The target, a GRAM domain-containing protein from Staphylococcus: MEITTNCSLKTFIYRRVSVPGSLTLTNHHLTFASFSLTNSPLNIQIPLEDIKKVKLKKGIFIKSLGIFYNNDWYVFKYFQDDNYNKIYNHLNQKQK

The starting antibody Fv: VH: QVQLVQSGAEVKKPGASVKVSCKASGYTLTRYAIHWVRQAPGQGLEWVGWIVFVNGDTFYAQKFRGRVTMTRDTSISTAYMELSRLRSDDTAVYYCARRRSILISGALAYWGRGTLVTVSS VL: QAVLTQPPSVSGAPGQRVTISCTGSSSLFEDDDSLHWYQQLPGTAPKLLIYGGDIRRSGVPDRFSGSKSGTSASLAITGLQAEDEADYYCQSVDESSDDEVFGGGTQLTVL

This is the structural model for those sequences.
Amino acid sequence: MEITTNCSLKTFIYRRVSVPGSLTLTNHHLTFASFSLTNSPLNIQIPLEDIKKVKLKKGIFIKSLGIFYNNDWYVFKYFQDDNYNKIYNHLNQKQK
Amino acid sequence: QVQLVQSGAEVKKPGASVKVSCKASGYTLTRYAIHWVRQAPGQGLEWVGWIVFVNGDTFYAQKFRGRVTMTRDTSISTAYMELSRLRSDDTAVYYCARRRSILISGALAYWGRGTLVTVSS
Amino acid sequence: QAVLTQPPSVSGAPGQRVTISCTGSSSLFEDDDSLHWYQQLPGTAPKLLIYGGDIRRSGVPDRFSGSKSGTSASLAITGLQAEDEADYYCQSVDESSDDEVFGGGTQLTVL
Repeated sequence: MEITTNCSLKTFIYRRVSVPGSLTLTNHHLTFASFSLTNSPLNIQIPLEDIKKVKLKKGIFIKSLGIFYNNDWYVFKYFQDDNYNKIYNHLNQKQK
Repeated sequence: QVQLVQSGAEVKKPGASVKVSCKASGYTLTRYAIHWVRQAPGQGLEWVGWIVFVNGDTFYAQKFRGRVTMTRDTSISTAYMELSRLRSDDTAVYYCARRRSILISGALAYWGRGTLVTVSS
Repeated sequence: QAVLTQPPSVSGAPGQRVTISCTGSSSLFEDDDSLHWYQQLPGTAPKLLIYGGDIRRSGVPDRFSGSKSGTSASLAITGLQAEDEADYYCQSVDESSDDEVFGGGTQLTVL
């Protein structure tokens, strides 16, 4: 199984910056790969078993997917397709 | 372990300037900003601004623009906050602090012990 | 300027539950994960208690909890103890200005 969506990761390195990239769900991992920041710690592969919480917020115009991993929230916005729903549904079913 | 070590107390007269230091250690300094937060006696916390170690970029709360200057010296891992044209109501403890992470949910998790600046005639 | 509003003081007896509210404009609550709570004991620097709305920092007792809904957030302290007597601050980032904003603070007295 492989589900990919293009989106942006919200960061606050020193100013609010949304970093565009791809978010990919596989059988064992959720992976974010930025389009432009090749050696950044923002490029991350998250084992699904290590995800502690999942949130989906559906605003009128903007959807956000929150992943709680390693004591931090990874918040993805500006999804370019509806695959974020499939990713959320899969992660939410596997949550403990 | 993250440490933020601040300079000692200062006594100043109105109209003078003060420069407070914050020496940072125990983390990758180029990934984070240093925030400055002040607290007047008996009052609440007030955010002053931040400075980025890697490039020196700053962002100041509107109240302090024109009077505050933040700088850093990467060779000694130290951030500075300078406040000019001091008034008696600038009497406060000035804290430096760092965010918990570079992600949006990061809070100010690491704090210096504070530097008391007293402005009196 | 965006403002986070807290009650100036709250009180409770040992063993009781107290809550501290934090309210503000929608621009301070747009991201649920940007609201934080700090405890400040007299003469000390603030200490992070709760981050991301409801996540306890490591070492914080589970009798402290955070919640948020709409433009309101709440810090709850159950089993109140004398050592909880302190000032408490909420904090967020204003989405419209990128300013960091602290609430005015709440003095908790344990009677």

The site comprised target strands and adjoining loops. It offered aromatic side chains (Phe12, Tyr14, Trp73, Tyr74), the polar pair Asn71 and Asp72, and basic residues including Lys10, Arg16 and Lys77. Numbering runs sequentially along each chain, without an antibody scheme. All structures and binding effects were predicted by computation, and none was measured experimentally.

## Heavy-chain Y32F

Heavy-chain Tyr32, in CDR-H1, had no consistent contact with the target. Changing it to phenylalanine was predicted to be harmless, and the starting design remained the current lead. The new ring found no partner either, suggesting that the hydroxyl had contributed little.

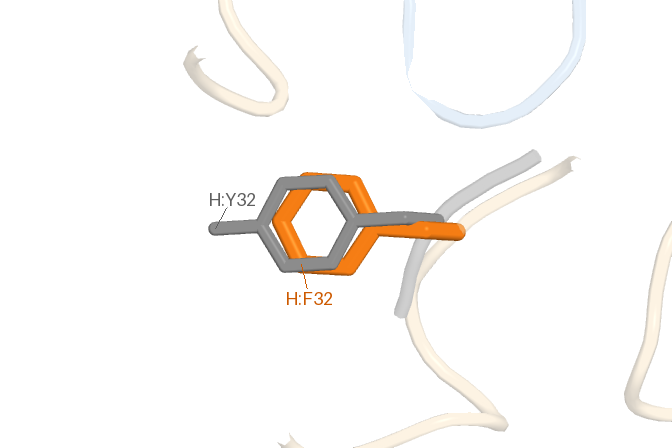
Heavy-chain Y32F is shown with the old side chain gray and the new one orange; target residues, blue in close-ups, are too distant to appear here. These views use one predicted model apiece and draw its polar contacts as dashes; a bond that most other predictions lack is treated as absent in the text.

## Heavy-chain R100H

In CDR-H3, Arg100 formed a salt bridge with target Asp72, lay against target Asn71 and hydrogen-bonded to its backbone. The histidine variant scored far below the current lead. Its position on the target could not be modelled reliably, so its contacts were unknown. Histidine, shorter and mostly uncharged, probably could not replace arginine's reach and charge.

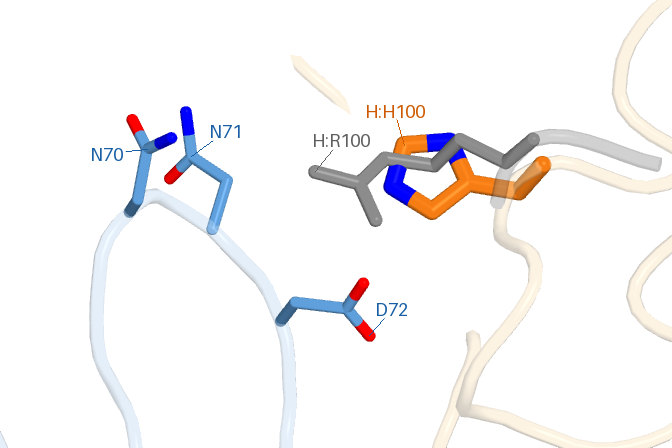
Heavy-chain R100H is shown with target Asn70, Asn71 and Asp72.

## Light-chain E30D

This change shortened Glu30, a CDR-L1 residue without a steady target partner. The variant scored about level with the current lead and was not kept. Asp30 did form a salt bridge with target Arg16, a reminder that an added charge pair need not bring a net gain.

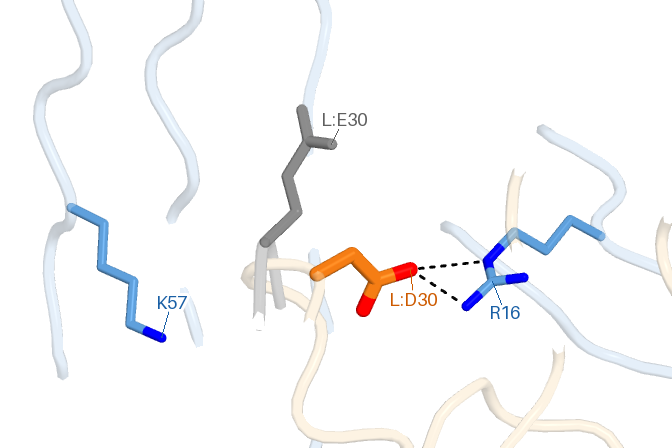
Light-chain E30D is shown with target Arg16 and Lys57.

## Light-chain D54E

Asp54 in CDR-L2, which made no lasting target contact, was lengthened to glutamate. The modelled interaction was essentially unchanged, and the current lead stood. Glu54 reached target Lys53 to form a salt bridge, whose benefit may have been offset by the cost of desolvating and ordering two flexible side chains.

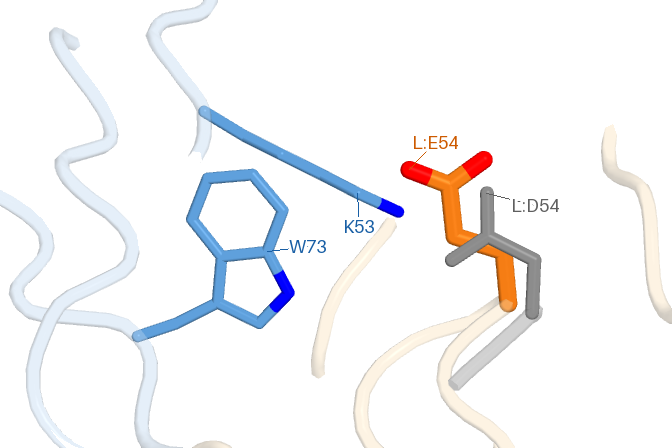
Light-chain D54E appears beside target Lys53 and Trp73.

## Heavy-chain R99G

Glycine replaced CDR-H3 Arg99, which rested against target Phe12. The modelled interaction got weaker. Gly99 made no steady contact, and the antibody shifted: heavy-chain His35 met target Phe12, while heavy-chain Trp50 and Val52 lost target Tyr14. The long arginine side chain had probably helped to seat the antibody, and glycine may also have loosened the loop.

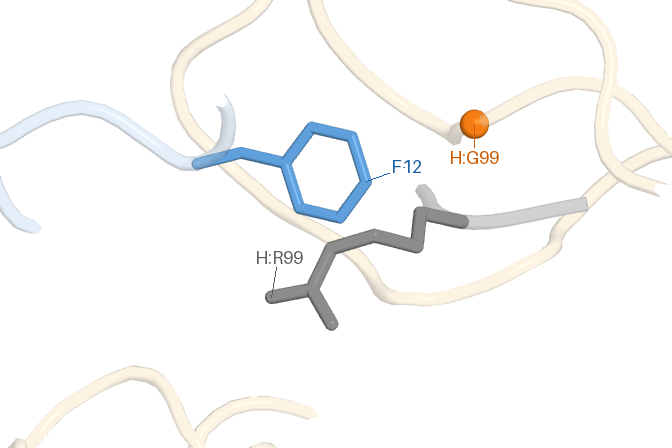
Heavy-chain R99G is shown with target Phe12.

## Heavy-chain S101T

Ser101 in CDR-H3 hydrogen-bonded to target Asp72. Threonine here was predicted to be neutral and was not adopted. It touched Asp72 without the hydrogen bond, and heavy-chain Ser105 lost its bond to the backbone of target Trp73. The contacts did not explain why these losses were tolerated.

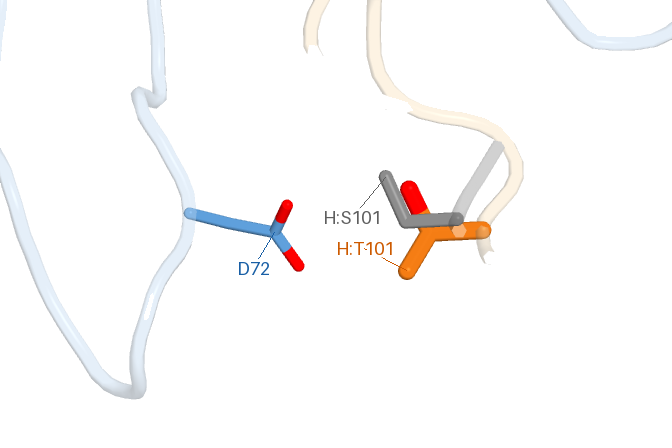
Heavy-chain S101T appears beside target Asp72.

## Heavy-chain V52A

Val52 in CDR-H2, lying against target Tyr14, was trimmed to alanine. This variant scored above the starting design and became the current lead. Ala52 still touched Tyr14, now joined by heavy-chain Ala33, and light-chain Asp32 met target Lys57. Removing the branched side chain probably let the tyrosine ring settle closer to the heavy chain.

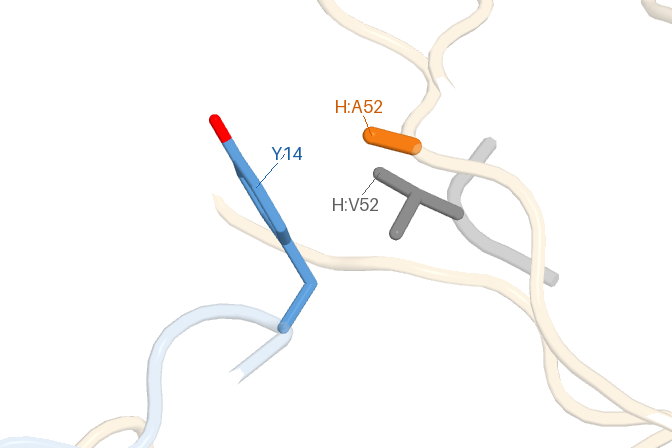
Heavy-chain V52A is shown with target Tyr14.

## Heavy-chain L103M

CDR-H3 Leu103 contacted target Asp72 and Tyr74. With methionine in its place the modelled interaction got stronger, and the current lead became heavy-chain V52A/L103M. Met103 kept both contacts and added target Leu9. Elsewhere, heavy-chain Ile104 reached target Phe12, and light-chain Glu95 formed a salt bridge with target Lys10. The longer, unbranched side chain seemed to fit this largely hydrophobic patch better.

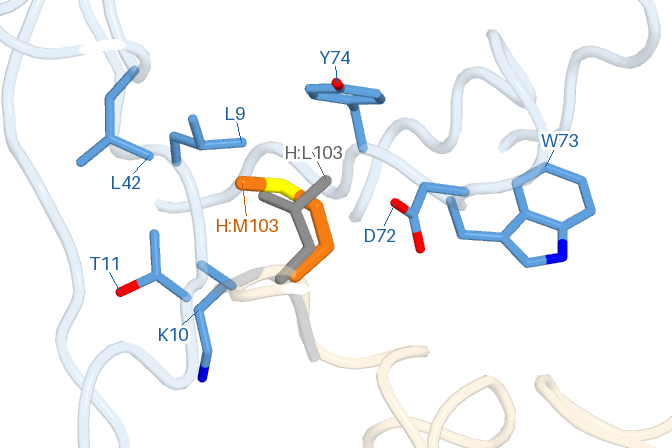
Heavy-chain L103M is shown among target residues including Leu9, Leu42, Asp72 and Tyr74.

## Light-chain G52D

Gly52 in CDR-L2 only grazed target Trp73. Introducing aspartate was predicted to be harmful. Asp52 pressed against the indole ring, but heavy-chain Met103 lost target Leu9, heavy-chain Ile104 lost target Phe12, and heavy-chain Ser105 lost its hydrogen bond to target Asp72. Making room for a carboxylate beside the ring may have displaced CDR-H3.

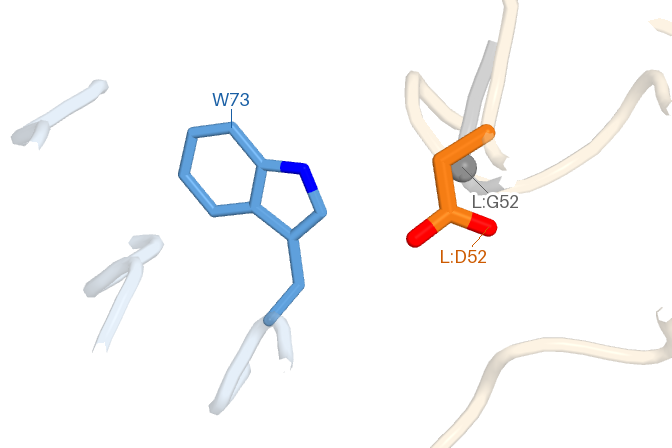
Light-chain G52D appears beside target Trp73.

## Heavy-chain R100A

Alanine replaced Arg100, the CDR-H3 partner of target Asn71 and Asp72. The modelled interaction got much weaker. Ala100 held no steady contact, and although heavy-chain Arg99 and Met103 gained contacts, heavy-chain Ile104 came away from target Lys10, Thr11 and Phe12. Taken with the histidine variant, this suggested that the position needed a long, positively charged hydrogen-bond donor.

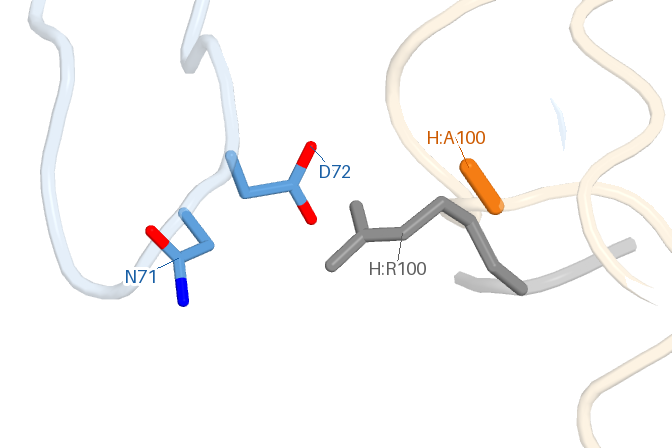
Heavy-chain R100A is shown with target Asn71 and Asp72.

## Light-chain Y51E

The framework residue Tyr51 hydrogen-bonded to the backbone of target Asn71. The glutamate variant scored below the current lead. Glu51 had no stable target partner, and light-chain Val93 traded target Phe12 for Arg16. Glutamate probably lacked the reach and the donor group for the backbone bond, showing that framework positions can matter too.

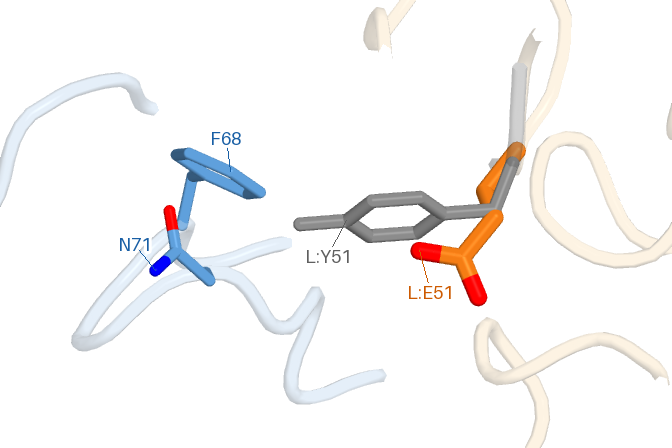
Light-chain Y51E is shown with target Phe68 and Asn71.

## Light-chain D33E

Asp33 in CDR-L1 formed a salt bridge with target Lys55 and touched target Trp73. Lengthening it to glutamate was predicted to be helpful, and the change joined heavy-chain V52A/L103M in the current lead. Glu33 kept both interactions while also lying along target Lys55 and Val75. Among other adjustments, the backbone of heavy-chain Thr30 gained a hydrogen bond to target Tyr14, while heavy-chain Trp50 lost one. The extra methylene probably improved packing without sacrificing the charge pair.

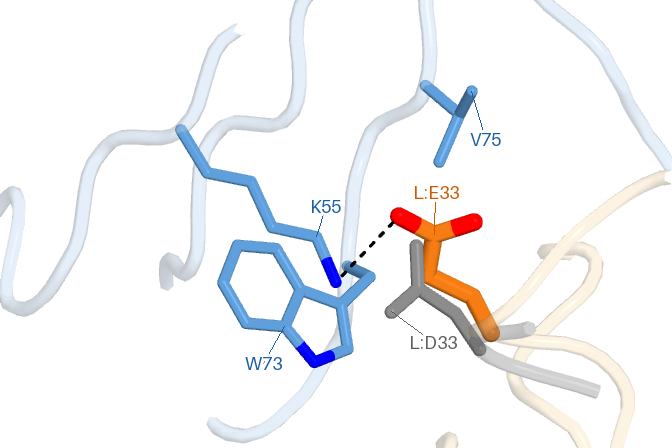
Light-chain D33E appears with target Lys55, Trp73 and Val75.

## Heavy-chain V54Y

Val54 in CDR-H2, another neighbour of target Tyr14, was enlarged to tyrosine. Predicted binding hardly moved, so the current lead kept valine. Tyr54 contacted the same target residue and no other, suggesting room for bulk here but little to gain from it.

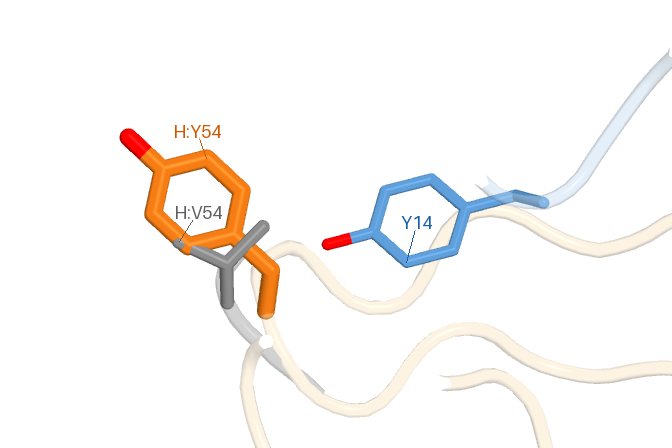
Heavy-chain V54Y is shown with target Tyr14.

## Heavy-chain R99G in a new background

Arg99, still resting against target Phe12, was again changed to glycine, now alongside the three retained changes. The variant scored far below the current lead. Gly99 lost the Phe12 contact, and heavy-chain Thr30, Met103 and Ile104 lost target Tyr14, Leu9 and Lys10, respectively. The penalty exceeded the earlier one, perhaps because the contacts gained since then also relied on Arg99 for positioning.

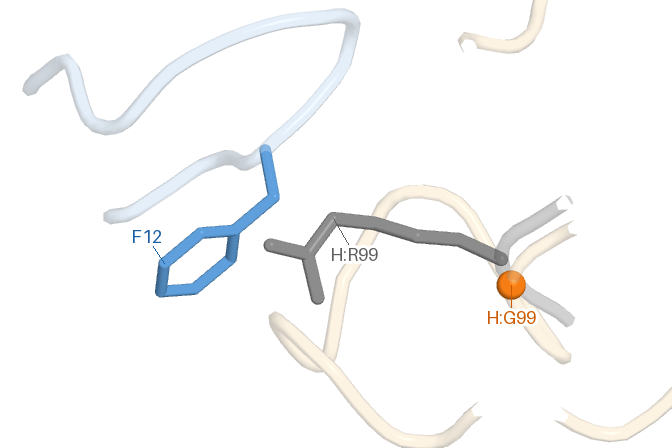
Heavy-chain R99G appears in this background beside target Phe12.

## Heavy-chain I104D

Ile104 in CDR-H3 nestled among target Lys10, Thr11, Phe12 and Val75. With aspartate there, the modelled interaction got weaker. Asp104 gave up that packing and sat close to the like charge of target Asp72, which also lost its hydrogen bond from heavy-chain Ser105. Lost hydrophobic contact and charge repulsion probably both contributed.

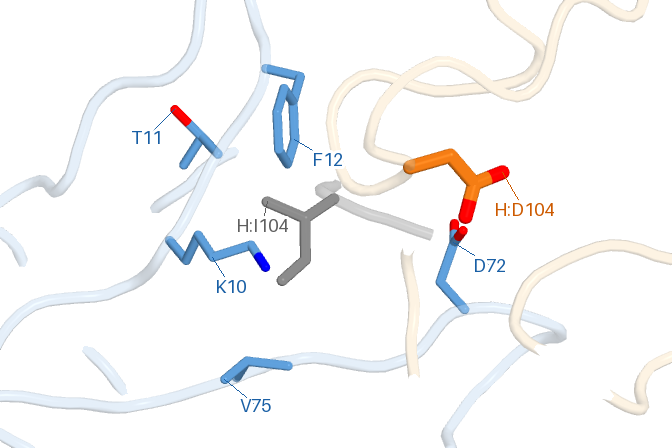
Heavy-chain I104D is shown with target Lys10, Thr11, Phe12, Asp72 and Val75.

## The best design and what the predictions favored

The best variant combined heavy-chain V52A/L103M with light-chain D33E, and its confidently modelled interface scored far above the starting one.

Its sequence: VH: QVQLVQSGAEVKKPGASVKVSCKASGYTLTRYAIHWVRQAPGQGLEWVGWIAFVNGDTFYAQKFRGRVTMTRDTSISTAYMELSRLRSDDTAVYYCARRRSIMISGALAYWGRGTLVTVSS VL: QAVLTQPPSVSGAPGQRVTISCTGSSSLFEDDESLHWYQQLPGTAPKLLIYGGDIRRSGVPDRFSGSKSGTSASLAITGLQAEDEADYYCQSVDESSDDEVFGGGTQLTVL

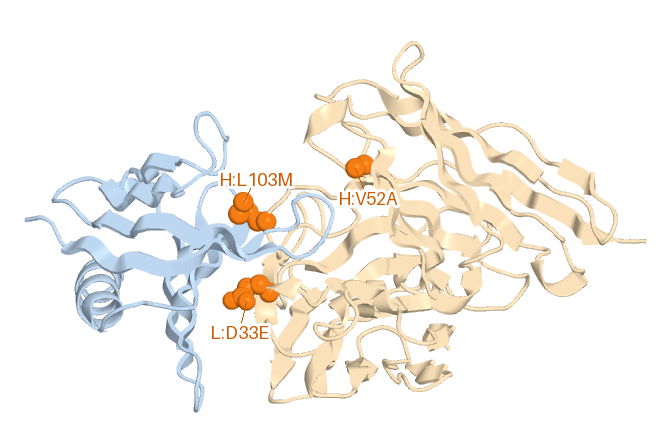
The final complex is shown with the target pale blue, the antibody pale orange, and the side chains of heavy-chain V52A/L103M and light-chain D33E as orange spheres.

The predictions favored an interface centred on CDR-H3. They called for arginine at heavy-chain 100, facing target Asn71 and Asp72, and at heavy-chain 99, against target Phe12. Hydrophobic side chains suited the neighbouring strands: flexible methionine at heavy-chain 103, reaching target Leu9, and isoleucine at heavy-chain 104. Beside target Tyr14, small alanine was preferred to valine at heavy-chain 52.

On the light chain, the models favored Tyr51 for its bond to the target backbone, and Glu33, an acid long enough to pair with target Lys55 while touching Trp73 and Val75. Extra salt bridges from light-chain 30 or 54 brought no predicted gain. The changes to avoid were shortening either of those CDR-H3 arginines and placing an acid at heavy-chain 104, light-chain 51 or light-chain 52.